Edits to a minibinder for a sigma-24 subunit

An arginine on a target helix, a positive charge with leucines for neighbors, is the most distinctive residue of this site. The target is the sigma-24 subunit of an ECF subfamily RNA polymerase from Rhodocyclales, possibly just one domain of it, and the binder has 93 residues.

Target sequence: MPALEDQQDRLMAAVPNLRRYARALIGNRSRADDLVRDTLEYACSRTATRPCPQDIRPCLLGIMHQRYFAGGGREVSGGSPVRTSEASPVDAALQALPDEQRAILLLIVLERMTCEEVASVIGWSVASVIGSLSLGRDKLRTQLDTAARASLP

Starting binder: STFQKFLVGAQDVIFGGADDDEDPFERFDTPEGLRKLAKFLMLFGKMEDAYENRDVEAFEEAFEELLEVLEDAPKKSRKKLRKAKKKVVKELQ

Predicted structure:
């Protein structure tokens, strides 16, 4: 089937972005890789009914967002050894954010989606995405300022 | 929108290319890096608020602060950001 082969190539090309996003979101490499696998399996099972849009990357990131929260987020995903990012103050600051604020912030800042694109793929209003981003930005800034002070001799 | 295109371009200068498999936050894991990233976040918030309120003066002021934080970025990248900023200002007027 020609459409299936094209879909698989497009899915595989997006894997580096999915992995990067998942690892920043979860903070545990093993659980992040599980989420990437789950996202790809879900997307593949849907290919016979509707192929993703022209730019498949935002679509897959939206699917990953939904799968993550359907699984109860980071706090329900425990079980792996906690590999602290004590050597990464930015990662520690990101993990201090509420799950939804962290997820939306990473889609926009790390994956460079517009607020309109995020709203479209997660099913929120643009205003709600902007509000969540504003709250997440403010909390992250506060965490980074605290971390910067702690890093001074 | 022209503002969203501007933001994507600014983030590209700050974090590098989207195709990189590397952790784009890693370079900010120093005390100077933490402060710089916090400043970027504050400035993005200021520019977004200015855009929503159609406050051209506040938008341009926050943009000039952004360029100061990006003084080490290539001149070509900064020129592209100035062009993108002009498009946003035109839309606001």
């Amino acid at each position: 089937m020609p459409a299936l082969e094209d879909q698989q190539d497009r899915l595989m090309a997006a894997v580096p972005n999915l992995r990067r996003y998942a690892r920043a979101l979860i903070g545990n490499r093993s659980r992040a890789d599980d989420l990437v696998r789950d996202t790809l399996e879900y997307a593949c099972s849907r290919t016979a009914t509707r192929p993703c849009p022209q730019d498949i990357r935002p679509c897959l990131l939206g699917i990953m967002h939904q799968r993550y929260f359907a699984g109860g987020g980071r706090e329900v995903s425990g079980g792996s050894p906690v590999r602290t990012s004590e050597a990464s103050p930015v990662d520690a600051a990101l993990q201090a954010l509420p799950d939804e604020q962290r997820a939306i912030l990473l889609l926009i800042v790390l994956e460079r989606m517009t607020c309109e694109e995020v709203a479209s793929v997660i099913g929120w209003s643009v205003a709600s995405v902007i509000g969540s981003l504003s709250l997440g930005r403010d909390k992250l800034r506060t965490q980074l300022d605290t971390a910067a002070r702690a890093s001074l001799p | 929108s022209t503002f969203q295109k501007f933001l994507v371009g600014a983030q590209d200068v700050i974090f590098g290319g989207a195709d990189d498999d590397e952790d784009p936050f890693e370079r900010f894991d120093t005390p100077e890096g933490l402060r710089k990233l916090a400043k970027f976040l504050m400035l993005f918030g200021k520019m977004e608020d200015a855009y929503e309120n159609r406050d051209v003066e506040a938008f341009e002021e926050a943009f000039e602060e952004l360029l100061e934080v990006l003084e080490d970025a290539p001149k070509k990248s900064r020129k592209k950001l100035r062009k993108a900023k002009k498009k946003v200002v035109k839309e606001l007027q």

Every structure and binding change here comes from a computer's assessment of predicted interfaces, and none is measured. That arginine is the target's Arg137. All edits are in the binder, and each mutant is made from and compared with the incumbent, the best design so far.

Problem: Would you expect p.Asp29Asn to help this binder engage the target?

Solution: Yes, it is predicted to help, and the mutant becomes the incumbent. In the binder's loop, Asp29 touches the target's Ser88, Pro89 and Val90. Asparagine gives up a hydrogen bond to Ser88 but keeps the Pro89 and Val90 contacts, including a hydrogen bond to the Val90 backbone. Shedding negative charge near the target's Asp91 may explain the gain, although binder Asp23 now sits near that like charge.

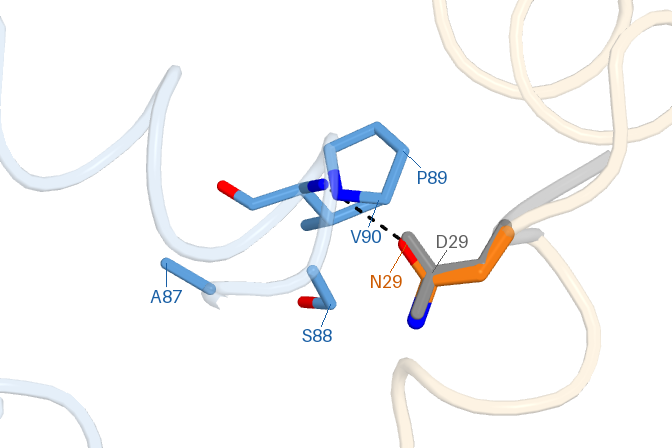
p.Asp29Asn beside target Ser88, Pro89 and Val90, with the old side chain gray, the new one orange and the target blue. Here and below, any dashes link polar atoms that lie close in one sampled model; the text follows the consensus of the predictions, so the two can differ.

Problem: After p.Gly16Tyr, p.Asp21Gln, p.Asn29Val and p.Pro31Gln, does predicted binding go down?

Solution: Yes, sharply, and the incumbent stays. The mutant cannot be placed reliably, so its contacts are unknown. In the incumbent, loop residues Gly16 and Asp21 graze the target, Asn29 holds the target's Val90 backbone, and Pro31 in helix 2 rests against target Ser151. Replacing glycine and proline could reshape the backbone, but no edit can be singled out.

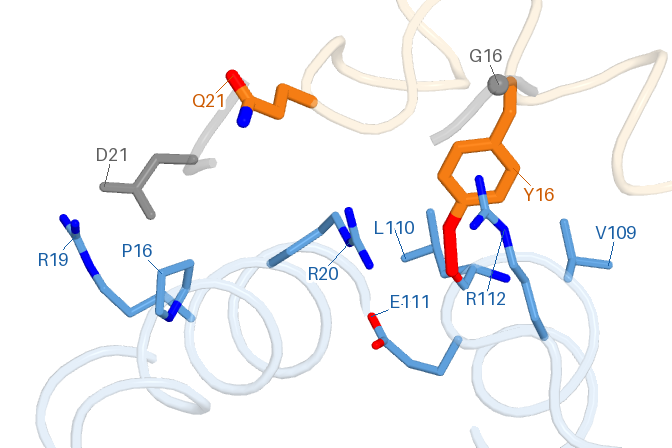
p.Gly16Tyr and p.Asp21Gln with target Pro16, Arg19, Arg20 and Arg112.

Problem: Is p.Leu7Glu predicted to enhance affinity, reduce it or be neutral?

Solution: It is predicted to reduce affinity and is dropped. Leu7 in binder helix 1 only brushes target Arg137, whereas glutamate forms a salt bridge with it. However, binder Gln4 and Gln11 lose their hydrogen bonds to the target backbone at Cys115 and Ile108, respectively. With these neighbors, the new bridge seems to cost more than it earns.

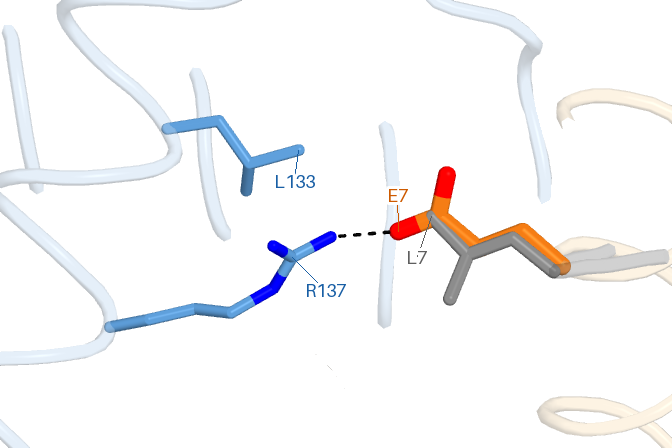
p.Leu7Glu with target Leu133 and Arg137.

Problem: Should p.Gln4Ala, p.Leu7Val and p.Leu41Pro help the binder engage?

Solution: No, they are predicted to hinder it severely and are discarded. Ala4 still touches target Thr114 but loses glutamine's hydrogen bond to Cys115, and Val7 has no lasting contact. Pro41 keeps target Arg137 but loses leucine's reach to Leu140 and Arg141. Proline may also distort binder helix 2, though its share of the loss is unknown. A new salt bridge from binder Asp20 to target Arg19 does not compensate.

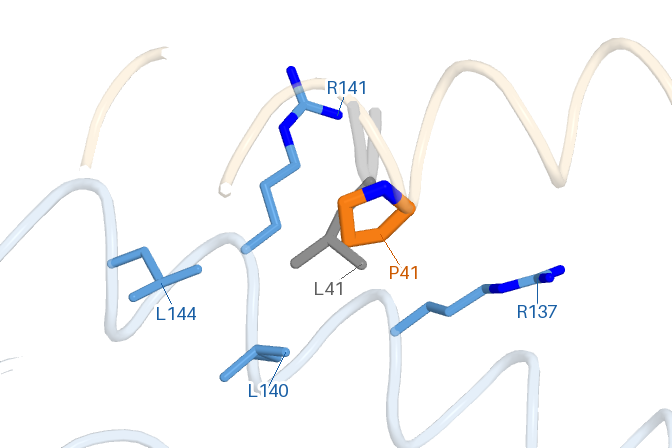
p.Leu41Pro with target Arg137, Leu140, Arg141 and Leu144.

Problem: Does modelled binding fall after p.Asp19Asn?

Solution: No, it stays about level, so the incumbent remains. The binder's loop residue Asp19 only skims target Arg20, and asparagine makes no consistent contact. Charge at this fringe position appears to matter little.

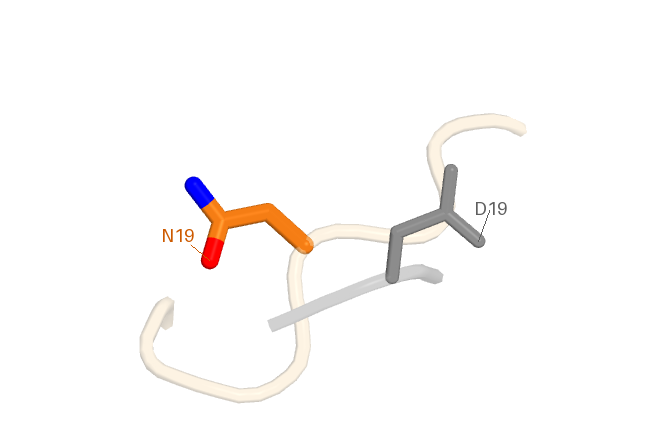
p.Asp19Asn, with the old binder laid onto the new pose and no target residue close enough to draw.

Problem: How would you classify the predicted effect of p.Asp12Glu on affinity?

Solution: It is roughly neutral in the model and is not kept. Asp12 in binder helix 1 forms a salt bridge with target Arg112, while the longer glutamate hardly meets it. Either that bridge contributes little, or keeping a negative charge nearby is enough.

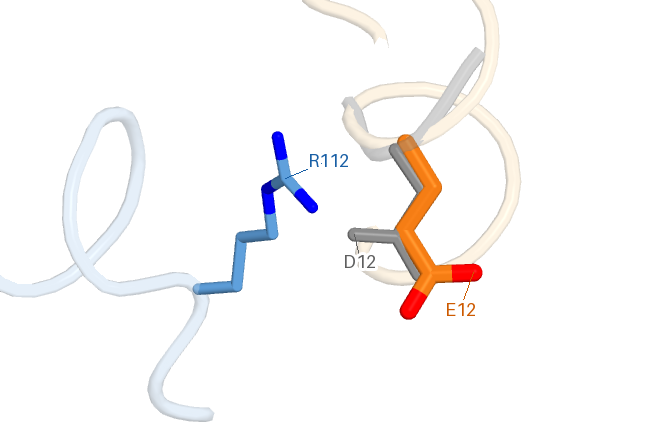
p.Asp12Glu with target Arg112.

Problem: Would you expect p.Gln4Ser to improve engagement?

Solution: No, predicted engagement seems unaffected, and the incumbent stands. Gln4, early in binder helix 1, lies against target Thr114 and hydrogen-bonds to the Cys115 backbone. Serine keeps Thr114 and bonds to Glu116 instead, apparently an even trade.

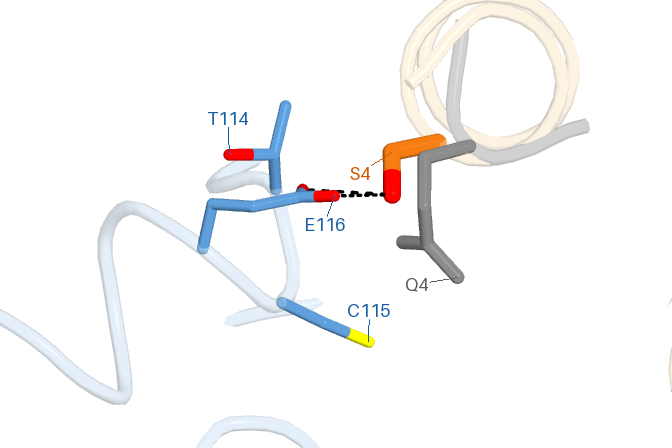
p.Gln4Ser with target Thr114, Cys115 and Glu116.

Problem: With p.Gln4Trp, p.Ala38His and p.Gly45Trp, does computed binding weaken?

Solution: Yes, greatly, and the mutant is set aside with no trustworthy pose. Each edit enlarges a binder residue facing the target: Gln4 at Thr114 and Cys115, Ala38 against Leu144, and Gly45 just reaching Arg137. Crowding is plausible, but its source cannot be identified.

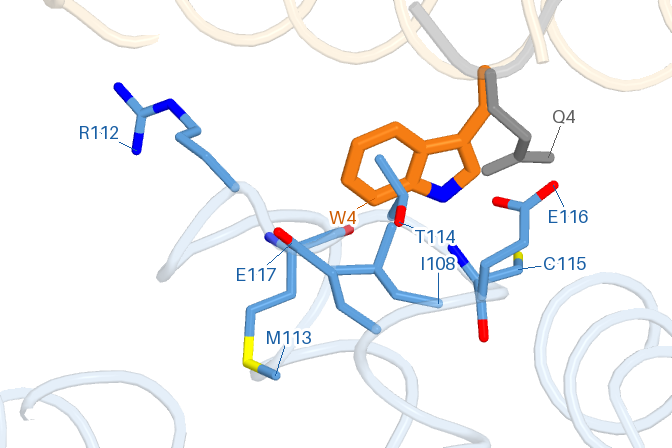
p.Gln4Trp laid onto the earlier design's pose, with target Thr114, Cys115 and Glu116 among the residues drawn.

Problem: Are p.Asp12Tyr, p.Ala18Glu and p.Leu41Ile together affinity-enhancing, affinity-reducing or neutral in the model?

Solution: They are predicted to be strongly affinity-reducing and are rejected. No dependable pose emerges. Tyrosine removes the charge that pairs with target Arg112, while loop residue Ala18 has no regular contact to lose. Isoleucine branches closer to the backbone than leucine and may fit less well against target Arg137, Leu140 and Arg141. The cause remains unresolved.

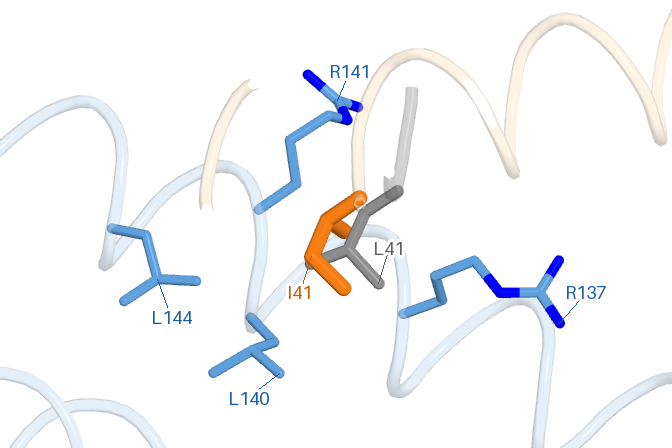
p.Leu41Ile with target Arg137, Leu140, Arg141 and Leu144.

Problem: Would p.Phe15Leu, p.Glu22Asp, p.Asn29Glu and p.Met42Asp help this binder engage?

Solution: No, they should hinder it according to the model, and none is kept. Binder positions 15 and 42 still touch target Val109 and Arg141, respectively, while position 22 loses its faint contact with Arg20. Glu29 gains a hydrogen bond to target Ser88 but leaves Pro89, and binder Ala38 loses target Leu144. Restoring negative charge at position 29 may contribute, as may shrinking Phe15.

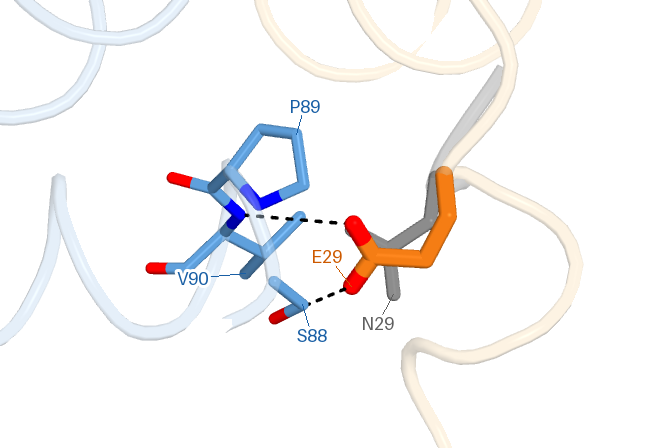
p.Asn29Glu with target Ser88, Pro89 and Val90.

Problem: After p.Lys5Glu, p.Gln11Asn and p.Leu37Met, is predicted binding lower?

Solution: No, it rises instead, and this mutant becomes the incumbent. Binder position 5 has no persistent contact either way. The shorter Asn11 loses the hydrogen bond to the target's Ile108 backbone and only grazes Ile108 and Val109. Met37 in helix 2 meets the same greasy target residues as leucine, Val90 and Leu144. These contacts do not explain the gain.

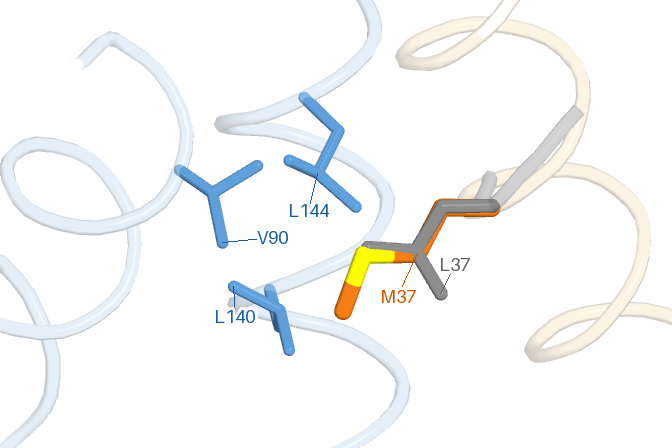
p.Leu37Met with target Val90, Leu140 and Leu144.

Problem: Classify p.Val8Ile, p.Asp12Glu, p.Phe28Met and p.Glu48Asp by their combined predicted effect on affinity.

Solution: They reduce computed affinity by a large margin and are dropped. Binder position 8 shifts from target Arg112 to Thr114, and Glu12 touches Arg112 without a salt bridge. Position 28 still skims target Val90, and the shorter Asp48 still bridges to Arg137. A looser hold on Arg112 may matter, but p.Asp12Glu alone was neutral earlier, and these modest shifts hardly explain so large a loss.

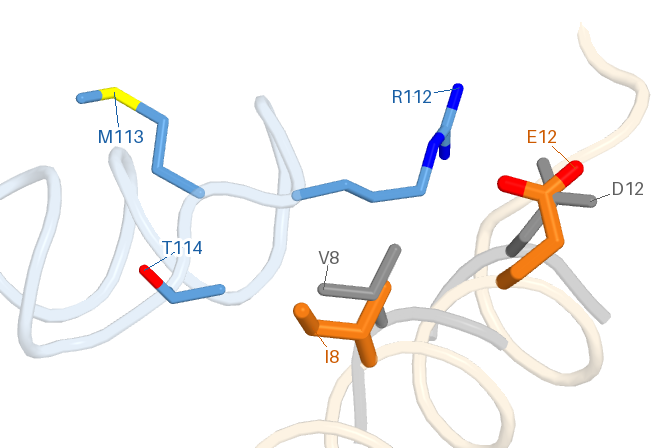
p.Val8Ile and p.Asp12Glu with target Arg112, Met113 and Thr114.

Problem: Do you expect better engagement from p.Asp12Glu, p.Phe15Leu and p.Asp19Glu?

Solution: No, predicted engagement is worse, and the incumbent stays. Glu12 keeps the salt bridge to target Arg112, and position 19 remains off the interface. Leu15 still meets target Val109, as binder Asn11 now does, but offers less surface than phenylalanine. Both mutants carrying Leu15 fare worse, which makes it a suspect without isolating it.

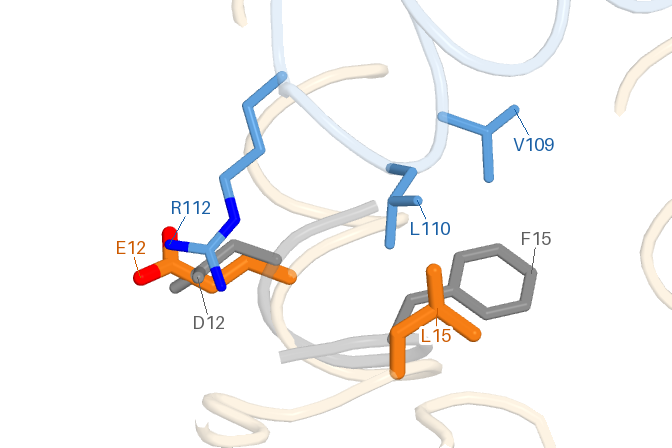
p.Phe15Leu and p.Asp12Glu with target Val109, Leu110 and Arg112.

Problem: Does modelled binding decline with p.Gln4Ser, p.Asp12Glu, p.Asp21Ser and p.Met37Leu?

Solution: No, it holds about level, and the incumbent is retained. Ser4 hydrogen-bonds to target Glu116 and the Cys115 backbone, and Glu12 bridges to Arg112. Ser21 loses aspartate's salt bridge with target Arg19, while Leu37 keeps Val90 and Leu144. Unless effects cancel, neither the Arg19 bridge nor methionine at position 37 seems essential.

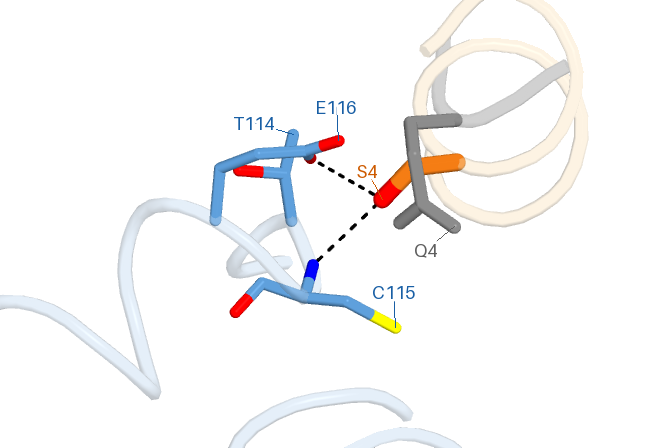
p.Gln4Ser with target Thr114, Cys115 and Glu116.

Problem: Does p.Arg35Ala count as enhancing, reducing or neutral for predicted affinity?

Solution: It is about neutral in the model and is not adopted. Arg35 in binder helix 2 lightly brushes target Ala148 and Leu152, and alanine brushes only Ala148. The long, charged side chain seems to add little at this edge.

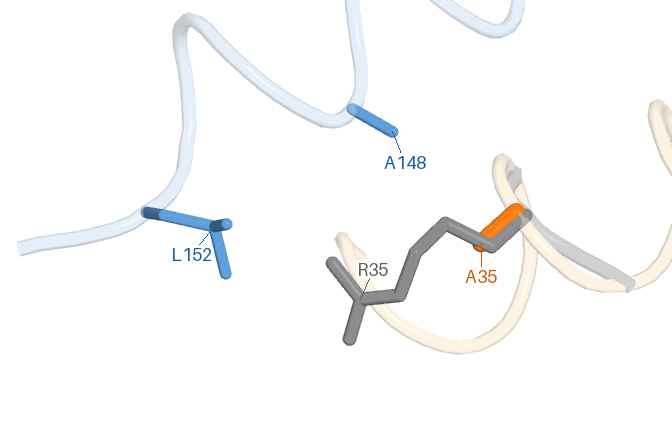
p.Arg35Ala with target Ala148 and Leu152.

Problem: Would you expect p.Gln4Ser, p.Leu7Glu, p.Ile14Leu and p.Phe44Met to aid engagement?

Solution: Yes, the model says they should, and the mutant becomes the incumbent. Ser4 trades the target's Cys115 backbone for a hydrogen bond to Glu116. Glu7 lies against target Ile108 and bridges to Arg137, where leucine had no stable contact. Position 14 stays clear of the target, and Met44 rests on Arg137 as phenylalanine did.

Alone, p.Leu7Glu hurt the prediction while disrupting bonds from binder Gln4 and Gln11. With Ser4 and Asn11 in their places, the bridge may come without that cost, though no edit is isolated here.

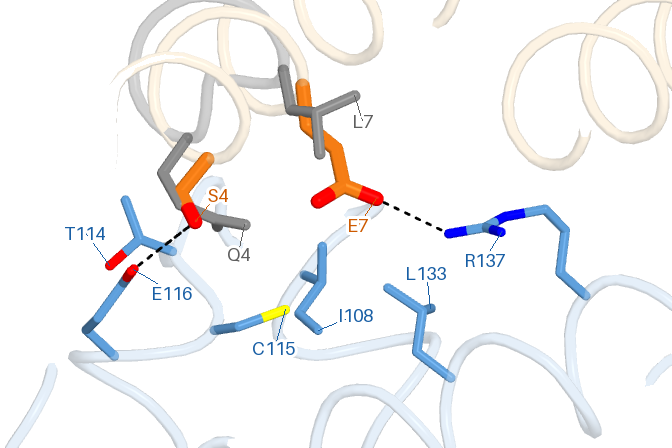
p.Gln4Ser and p.Leu7Glu with target Ile108, Thr114, Glu116 and Arg137.

Problem: After p.Ser1Arg, p.Asp12Trp, p.Phe28Ile and p.Leu41Tyr, does predicted binding go down?

Solution: Yes, it falls, and the incumbent stands. Trp12 spreads over target Arg112, Met113 and Thr114 and bonds to the Ile108 backbone, but forfeits the salt bridge. Ile28 settles against target Val90, and Tyr41 adds Leu144. Meanwhile, binder positions 1 and 4 lose their hydrogen bonds to target Glu116, and Val8 moves from Arg112 to Ile108. Helix 1 seems displaced, and the added packing apparently fails to compensate.

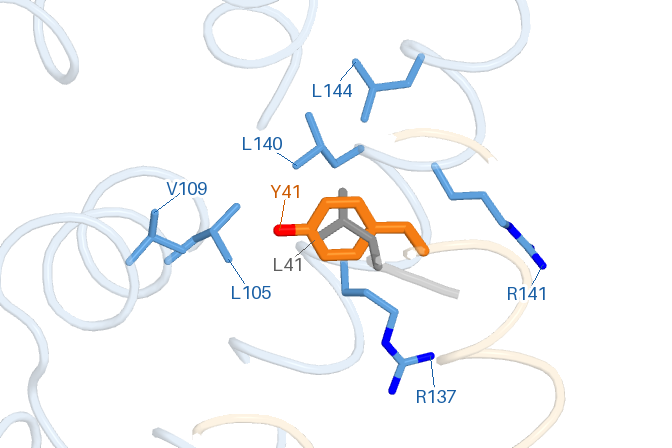
p.Leu41Tyr with target Arg137, Leu140, Arg141 and Leu144.

The best design overall carries p.Gln4Ser, p.Lys5Glu, p.Leu7Glu, p.Gln11Asn, p.Ile14Leu, p.Asp29Asn, p.Leu37Met and p.Phe44Met. It is predicted to bind far better than the start, with a confidently modelled interface.

Final binder: STFSEFEVGANDVLFGGADDDEDPFERFNTPEGLRKMAKFLMLMGKMEDAYENRDVEAFEEAFEELLEVLEDAPKKSRKKLRKAKKKVVKELQ

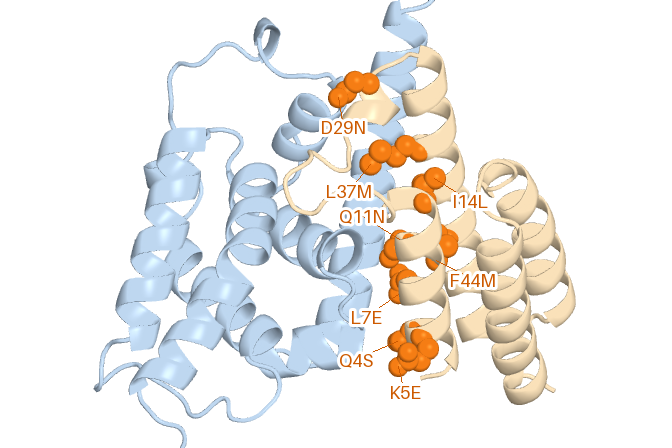
The final complex, with the target pale blue, the binder pale orange and side chains that differ from the start as orange spheres.

The predictions favor a binder that surrounds target Arg137 with acids at positions 7 and 48 and nonpolar side chains at 41 and 44. Glu7 is favored only in company, here including Ser4 and Asn11. Along helix 1, the models suit a modest polar residue at 4 near target Glu116, valine at 8 and an acid at 12 by Arg112, and phenylalanine at 15 against Val109.

The target's greasy patch around Val90, Leu94, Leu106 and Leu144 is covered by binder Phe25 and by methionine or leucine at 37. Binder Pro24 and Leu34 flank it, though these two and Phe25 are never varied. At 29, the predictions prefer neutral asparagine, bonded to the target's Val90 backbone, over an acid.

They caution against replacing binder Leu41, adding bulk at 4, 12, 38 or 45, and disturbing Gly16 or Pro31, although all these warnings come from combined edits. They also discourage gaining a contact at the expense of the hydrogen bonds that hold helix 1.